# A nanobody against a bacterial PDZ domain-containing protein

The target is a PDZ domain-containing protein from a Deltaproteobacteria bacterium, and the sequence used may represent just one of its domains.

Target sequence: MEYPITPTDLRNLMSGEGGVDLERIVENGKQVAMRVVGVSPGTTAARLGARNGDTIETINDMPLSSVAEAYRIAAAVAKEPRIVIKGKRGDEPYETVLRFQA

The site is formed mainly by two helical stretches, with contributions from nearby strands and loops. One stretch carries Pro7, Leu10, Arg11 and Met14; the other carries Val67, Tyr71 and several alanines. The binder is a nanobody of 119 residues, numbered sequentially rather than by an antibody convention.

Starting nanobody: EVQLVESGGGVVQPGGSLRLSCAASGSVDFILSAAWYRQAPGKQRELVALIIGRFLTDSADSVKGRFTISRVNAKDTVYLQMNSLRPEDTALYYCYMFVIRDGAFEDYWGQGTLVTVSS

Predicted complex (target, then binder):
């Protein structure tokens, strides 16, 4: 699914005001993903297709597991027209595309 | 315009602690990400620690377990807590912020604050 977003939408999601929170998924002392929690109807997160229980494994094909990858994610948000979120919904792979409006 | 002002640097003995602060001098709408970098004489600038939103923090392997980046959501301030300092941590430490300001994405660098770890 693809959704348009603005810098304000991203701010709301990143601050927690967008009706979403994330829990770390850690295996053997290493973060391997994050899990979506706290999504309520009528929030920015719900409008952008987030569901409670979803995992986030990559953003723009970058894993959420190291400083180098986290830095690349921050840079990609600044320079790319899209944020591509991949993970699991239940046992099924999912993809969400957030596209910046010009 | 916006300027990043680092503070908290100084001279400390090995095993000591310092806390660096980085504050934006103008209004920003939101800090999307922030980082601390360091550069020792004769070496390349290296990433030390990174925070993205309020969800993801991490640090370079060389400082992992000793340095922690943090922020206060109600303020435009980012911190680096440095514990168990070693002579190898001696460097000029720079703050970097990627922000939303006036509805647009912008990035800023600080001027640096010096940390010296010596006996």
């Amino acid at each position: 699914m693809e959704y348009p977003i603005t810098p304000t939408d991203l701010r709301n999601l990143m601050s927690g005001e967008g009706g979403v929170d994330l829990e770390r998924i850690v295996e053997n002392g290493k973060q391997v993903a994050m899990r979506v929690v706290g999504v309520s109807p009528g929030t920015t997160a719900a409008r952008l297709g987030a569901r409670n229980g979803d995992t986030i494994e990559t953003i723009n094909d970058m894993p959420l597991s190291s400083v180098a990858e986290a830095y690349r994610i921050a840079a990609a948000v600044a320079k790319e027209p899209r944020i591509v979120i991949k993970g699991k919904r239940g046992d099924e792979p999912y993809e969400t595309v957030l596209r910046f409006q010009a | 315009e916006v300027q990043l002002v680092e503070s908290g640097g100084g001279v400390v003995q090995p095993g000591g602690s310092l806390r660096l602060s980085c504050a934006a001098s103008g209004s920003v709408d939101f800090i999307l990400s922030a980082a601390w970098y360091r550069q020792a004489p004769g070496k390349q600038r290296e990433l030390v620690a990174l925070i993205i939103g309020r969800f993801l923090t991490d640090s370079a392997d060389s400082v992992k377990g000793r340095f922690t980046i943090s922020r206060v959501n109600a303020k435009d301030t980012v911190y680096l807590q440095m514990n168990s300092l070693r002579p190898e941590d001696t460097a000029l430490y720079y703050c970097y912020m990627f922000v939303i300001r006036d509805g647009a994405f912008e990035d800023y660098w600080g001027q640096g604050t010096l940390v010296t770890v010596s006996s």

All structures here are modeled, so every effect on binding is a prediction rather than a measurement. Each mutant is built from the best design so far, the incumbent, and succeeds it only if predicted to bind better. Replacements are always in the nanobody.

## Glycine 53 to tyrosine

Judged against the starting design, the mutant carrying glycine 53 to tyrosine has a far looser predicted hold. Gly53, in CDR2, only grazes the target's Met14, and the mutant yields no reliable model of the complex. There may be no room for a ring, or the loop may need glycine's backbone freedom.

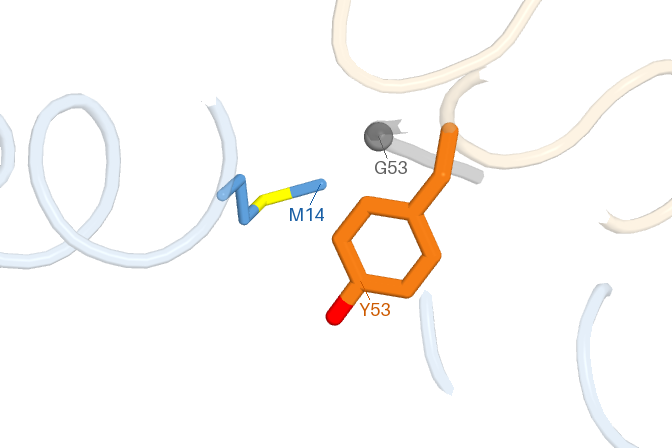
Glycine 53 to tyrosine beside the target's Met14, with the old residue in gray, the new in orange and target residues in blue. Throughout, dashed lines are the polar contacts of just the one model drawn; only those that persist from model to model count as bonds in the text.

## Aspartate 29 to isoleucine and serine 59 to asparagine

With aspartate 29 changed to isoleucine and serine 59 to asparagine, binding is expected to go down. Asp29 of CDR1 lies at the edge of the target's Arg11, and Ser59 of CDR2 just brushes its Val67. The mutant cannot be placed with confidence. Losing a negative charge near arginine could matter, but the two effects cannot be separated.

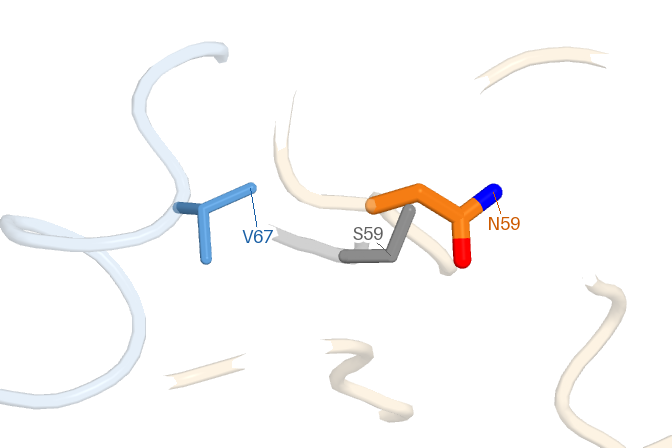
Serine 59 to asparagine, with the target's Val67.

## Aspartate 29 to asparagine and aspartate 58 to methionine

If aspartate 29 becomes asparagine and aspartate 58 becomes methionine, the nanobody is predicted to bind worse. Asp58 of CDR2 rests against the target's Ser66 and Val67 and hydrogen-bonds to the Val67 backbone, a role for which methionine is poorly suited. Asparagine keeps the shape of Asp29 but not its charge. Either loss might contribute, and no dependable binding mode emerges.

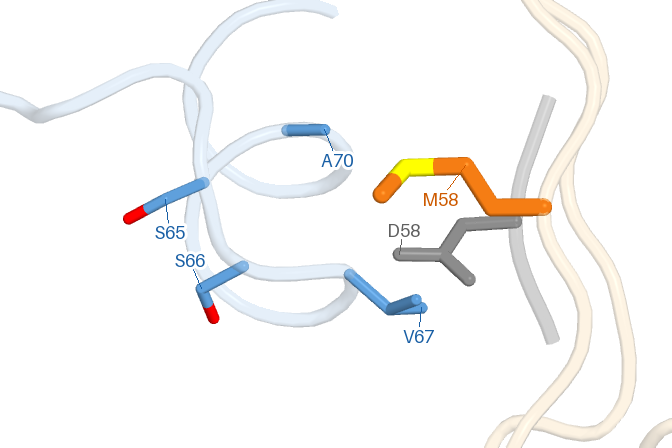
Aspartate 58 to methionine, with the target's Ser65, Ser66, Val67 and Ala70.

## Phenylalanine 98 to isoleucine

Changing phenylalanine 98 to isoleucine leaves the predicted hold about as firm as before. Phe98 of CDR3 lies against the target's Ala78. Isoleucine reaches both Ala74 and Ala78, and the nanobody's Phe105 gains contact with Ala78 too. This alanine patch apparently accepts an aliphatic group as readily as a ring, but the added contacts bring no clear benefit. The starting design remains the incumbent.

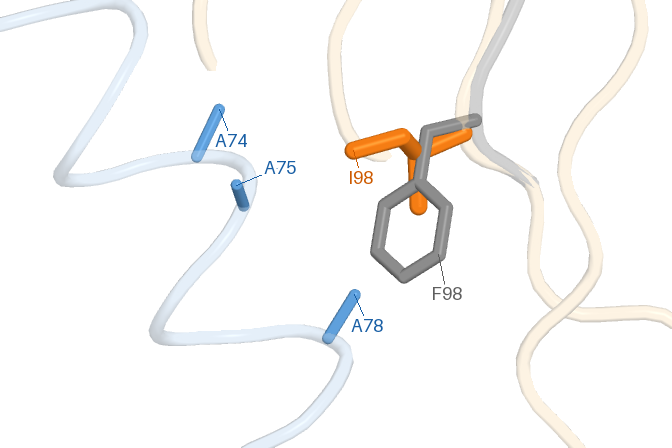
Phenylalanine 98 to isoleucine, with the target's Ala74, Ala75 and Ala78.

## Aspartate 29 to serine

Replacing aspartate 29 with serine is predicted to make binding go down. The complex again becomes uncertain, this time from a change at position 29 alone. Isoleucine, asparagine and serine all lack aspartate's charge, which suggests that attraction to the target's Arg11 matters despite the marginal contact. Electrostatic forces reach farther than packing does.

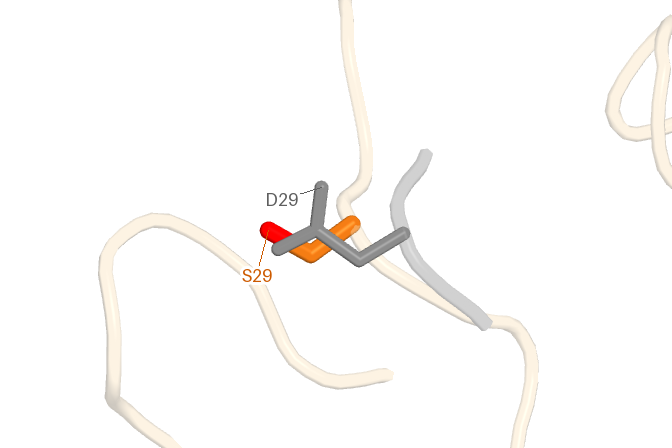
Aspartate 29 to serine, with no target residue near enough to be drawn.

## Phenylalanine 55 to leucine

With phenylalanine 55 changed to leucine, the nanobody is predicted to bind better, and this mutant becomes the incumbent. Phe55 of CDR2 lies against the target's Met14, Asp21 and Leu22, whereas Leu55 finds no consistent partner here, so local contacts do not explain the gain.

Elsewhere the interface shifts. The nanobody's Ser33 and Ala35 meet the target's Tyr71, and its Leu50 meets Ala68. Its Leu47 leaves Val67, while Leu50 and Leu56 leave Ala70. Removing the ring may let the nanobody settle more favorably around Tyr71.

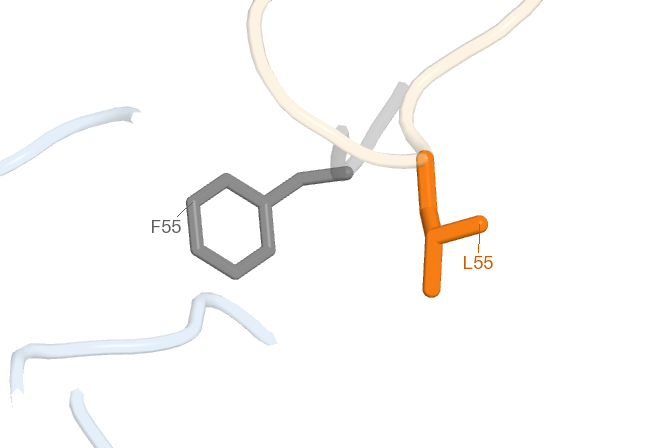
Phenylalanine 55 to leucine, with the old binder laid onto the new pose and no target residue close enough to draw.

## Isoleucine 52 to valine and leucine 56 to glycine

Relative to the incumbent, isoleucine 52 to valine together with leucine 56 to glycine gives a firmer predicted hold, and both are carried forward. In CDR2, Val52 keeps isoleucine's contacts with the target's Ala70 and Tyr71 and adds Val67. Gly56 gives up leucine's contact with the target's Met34 and only skims Val67.

The nanobody's Leu50 now reaches Val67 as its Asp58 stops packing there, and its Phe98 gains Ala74. Smaller residues may let the loop approach the helix more closely, though neither replacement can be credited alone.

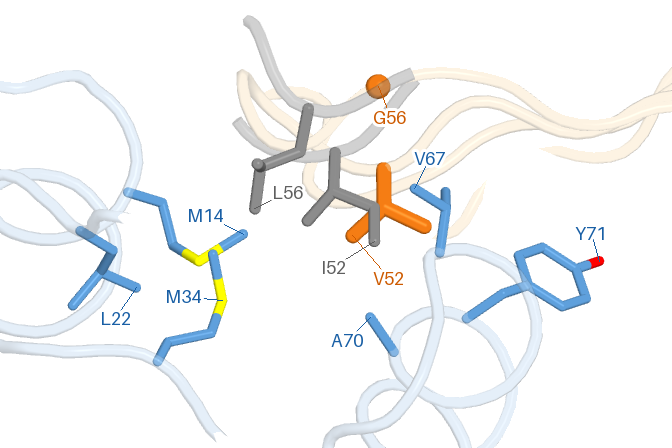
Isoleucine 52 to valine and leucine 56 to glycine, with the target's Met14, Leu22, Met34, Val67, Ala70 and Tyr71.

## Tyrosine 96 to leucine and phenylalanine 98 to proline

When tyrosine 96 becomes leucine and phenylalanine 98 becomes proline, predicted binding goes down sharply. These CDR3 residues cover the target's Tyr71 and its Ala74 and Ala78, respectively. The mutant has no trustworthy pose. Proline restricts the backbone and lacks an amide hydrogen, so it could distort the loop, but the loss of Tyr96 may also contribute.

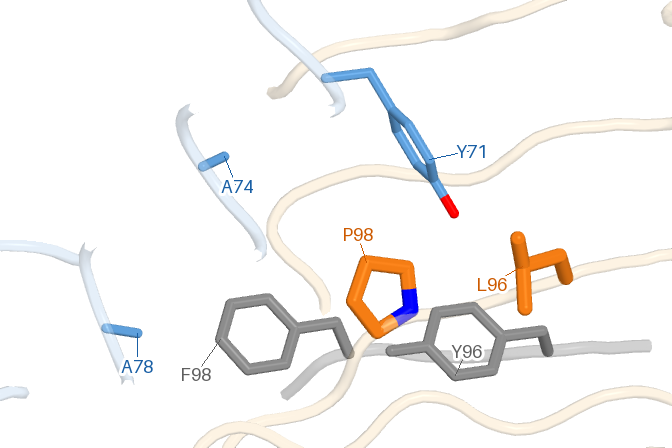
Phenylalanine 98 to proline and tyrosine 96 to leucine, with the target's Tyr71, Ala74 and Ala78.

## Glycine 56 to tyrosine and isoleucine 100 to proline

If glycine 56 becomes tyrosine and isoleucine 100 becomes proline, the nanobody is expected to bind far worse. The first replacement adds bulk near the target's Val67. The second removes a CDR3 side chain that lies against the target's Pro7 and Arg11. Crowding and loop strain are both plausible, but the model is too uncertain to distinguish them.

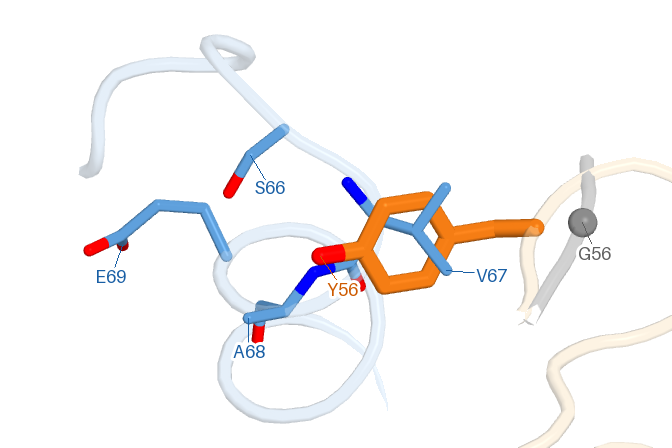
Glycine 56 to tyrosine, with the mutant laid onto the earlier design's pose beside the target's Ser66, Val67, Ala68 and Glu69.

## Valine 52 to histidine and phenylalanine 105 to tyrosine

Beside the incumbent, the mutant with valine 52 to histidine and phenylalanine 105 to tyrosine has a much looser predicted hold. Val52 sits among the target's Val67, Ala70 and Tyr71, and Phe105 of CDR3 among the target's Pro7, Leu10, Ala78 and Phe100. No convincing complex is found. Both replacements bring polar atoms into largely nonpolar surroundings, a likely cost.

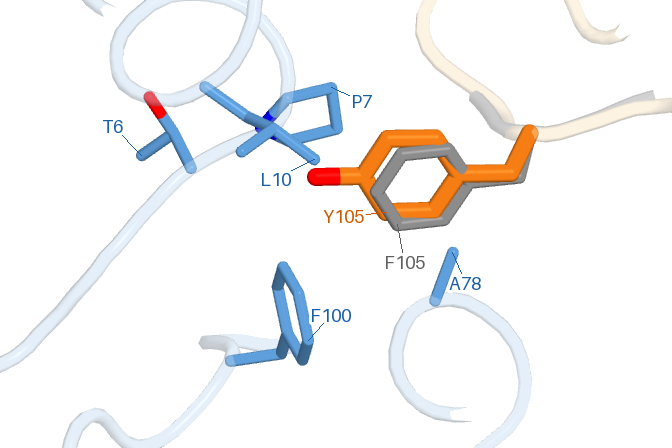
Phenylalanine 105 to tyrosine, with the target's Thr6, Pro7, Leu10, Ala78 and Phe100.

## Arginine 54 to lysine and tyrosine 96 to tryptophan

Changing arginine 54 to lysine and tyrosine 96 to tryptophan makes predicted binding fall steeply. Arg54 of CDR2 lies along the target's Ser15 and Gly16 and forms a salt bridge with its Asp21. Lysine keeps the charge but not the flat guanidinium group, while tryptophan enlarges the ring facing the target's Tyr71. With the mutant's placement unresolved, either could be responsible.

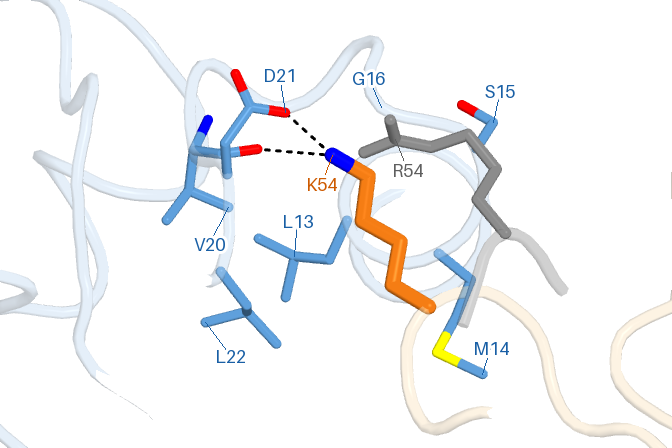
Arginine 54 to lysine, with the target's Leu13 to Gly16 and Val20 to Leu22.

## Alanine 34 to tryptophan and isoleucine 100 to valine

With alanine 34 changed to tryptophan and isoleucine 100 to valine, the nanobody is predicted to bind far worse. Ala34 of CDR1 scarcely meets the target's Tyr71, and so large a replacement might disturb the nanobody's own packing. Valine shortens the side chain facing the target's Pro7 and Arg11. No reliable pose is available to test either explanation.

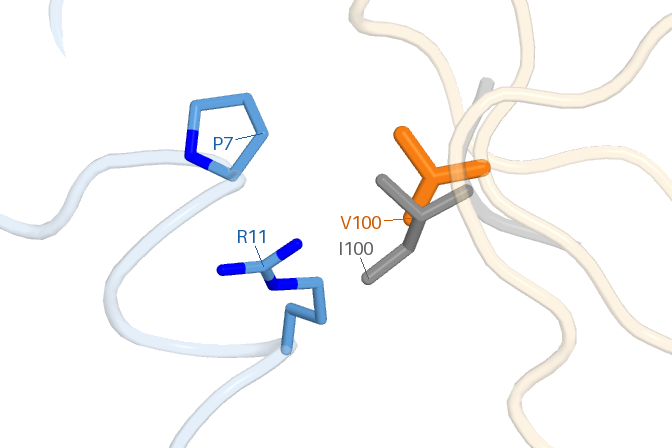
Isoleucine 100 to valine, with the target's Pro7 and Arg11.

## Alanine 35 to glycine and glycine 103 to alanine

The predicted hold is far looser than the incumbent's when alanine 35 becomes glycine and glycine 103 becomes alanine. The first removes a CDR1 methyl group that touches the target's Tyr71. The second adds one in CDR3, at the fringe of the target's Pro7. The complex is no longer well defined, and these modest contacts alone do not explain so large a loss.

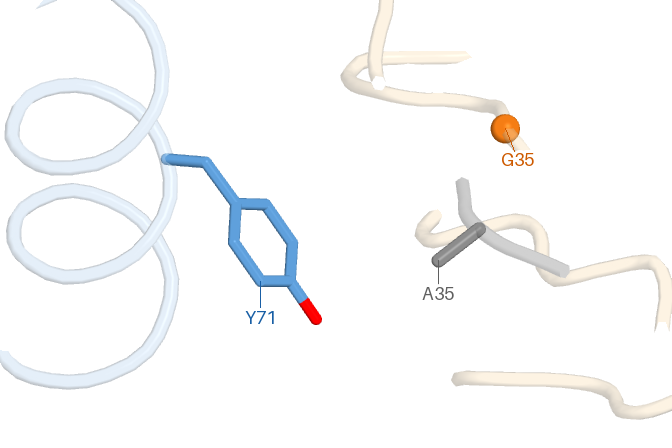
Alanine 35 to glycine, with the target's Tyr71.

## Arginine 54 to phenylalanine and tyrosine 96 to aspartate

If arginine 54 becomes phenylalanine and tyrosine 96 becomes aspartate, binding is expected to drop greatly. Phe54 lies against the target's Met14, Gly16 and Asp21 and forms a backbone-to-backbone hydrogen bond with Met14, but the salt bridge is gone. Asp96 hydrogen-bonds to the target's Tyr71 where tyrosine had packed against it. The new bonds presumably fail to repay the lost interactions and the cost of stripping water from a carboxylate.

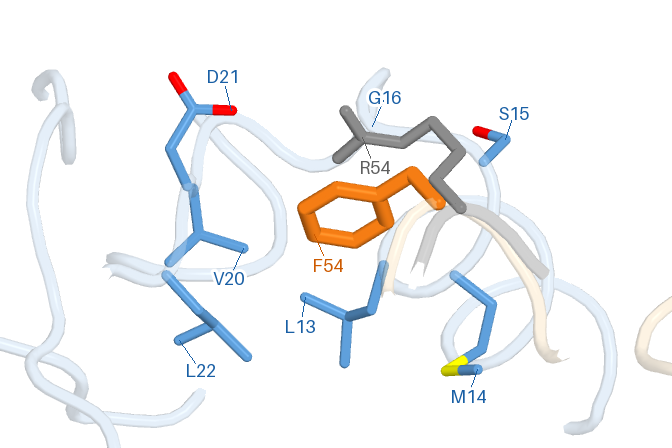
Arginine 54 to phenylalanine, with the target's Leu13 to Gly16 and Val20 to Leu22.

## Phenylalanine 98 to leucine and glycine 103 to asparagine

With phenylalanine 98 changed to leucine and glycine 103 to asparagine, the nanobody is predicted to bind far better, making this mutant the incumbent. Leu98 preserves contact with the target's Ala74 and Ala78. Where glycine only brushed Pro7, Asn103 hydrogen-bonds to both the backbone and the side chain of the target's Thr8.

The nanobody's Asp29 now forms a salt bridge with Arg11. Its Leu32 moves from Leu10 to Ala74, its Ile100 gains Leu10, and its Tyr96 leaves Tyr71. Asparagine's amide suits threonine well and may anchor CDR3, but the gain belongs to the pair, since neither replacement is tested alone.

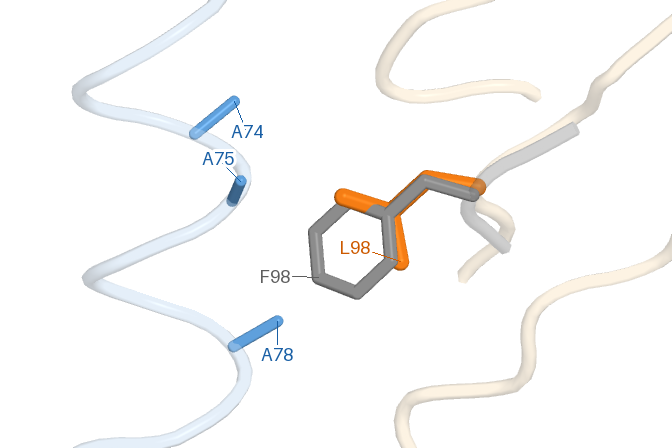
Phenylalanine 98 to leucine, with the target's Ala74, Ala75 and Ala78.

## Phenylalanine 105 to tyrosine

Judged against this incumbent, phenylalanine 105 to tyrosine alone gives a looser predicted hold. The ring keeps its contacts with the target's Pro7, Leu10, Ala78 and Phe100, and the nanobody's Arg54 even gains a hydrogen bond to the Met14 backbone. The added hydroxyl has no evident partner, so burying it probably costs more than it returns.

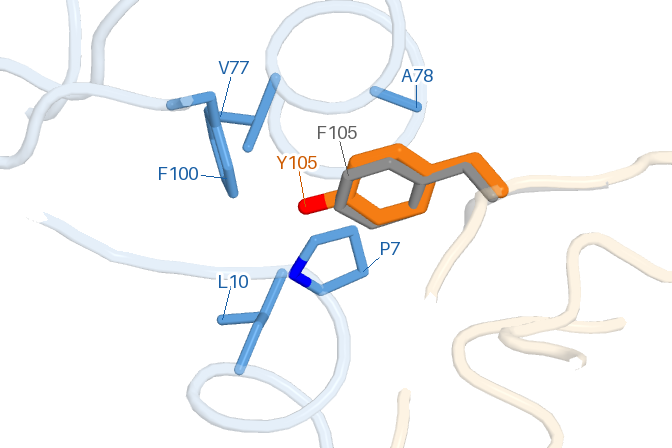
Phenylalanine 105 to tyrosine, with the target's Pro7, Leu10, Val77, Ala78 and Phe100.

## The final design and what the target wants

The best design combines isoleucine 52 to valine, phenylalanine 55 to leucine, leucine 56 to glycine, phenylalanine 98 to leucine and glycine 103 to asparagine. It is predicted to bind far better than the starting nanobody, through a confidently modeled interface.

Final nanobody: EVQLVESGGGVVQPGGSLRLSCAASGSVDFILSAAWYRQAPGKQRELVALIVGRLGTDSADSVKGRFTISRVNAKDTVYLQMNSLRPEDTALYYCYMLVIRDNAFEDYWGQGTLVTVSS

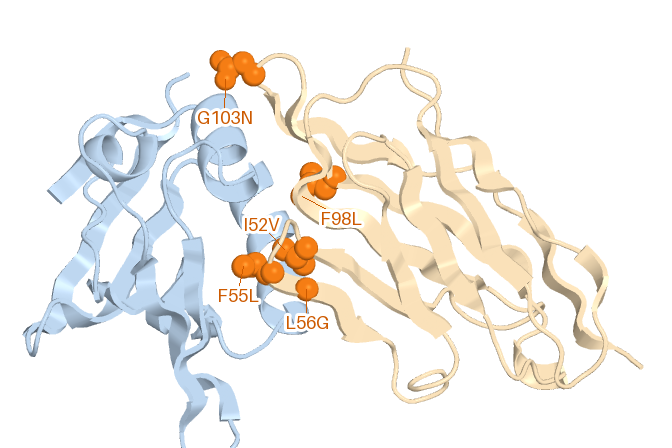
The final complex, with the target in pale blue, the nanobody in pale orange and side chains that differ from the start as orange spheres.

The predictions favor compact nonpolar side chains along the target's helix from Val67 to Ala78. The nanobody's Leu50 and Val52 cover Val67 and Tyr71, and its Leu32 and Leu98 meet the alanines beyond. Its Ser33 and Ala35 also lie against Tyr71, to which its framework Tyr37 hydrogen-bonds.

Around the other helix, the models favor nonpolar cover with polar anchors. The nanobody's Phe30, Ile100 and Phe105 provide the cover, and its Leu55 lies against the target's Met14 and Met34 in the final model. The anchors are an acid at 29 for Arg11, an amide at 103 for Thr8, and arginine at 54, which ends up bonded to the Ser15 backbone rather than paired with Asp21.

Single replacements argue against neutralizing position 29, placing a ring at 53 or 55, and adding a hydroxyl at 105. Paired ones suggest, less certainly, avoiding proline in CDR3, bulk at 34, 52 or 56, and changes at 54 or 96. Overall, the predictions reward close fit and well-partnered polar groups more than larger side chains.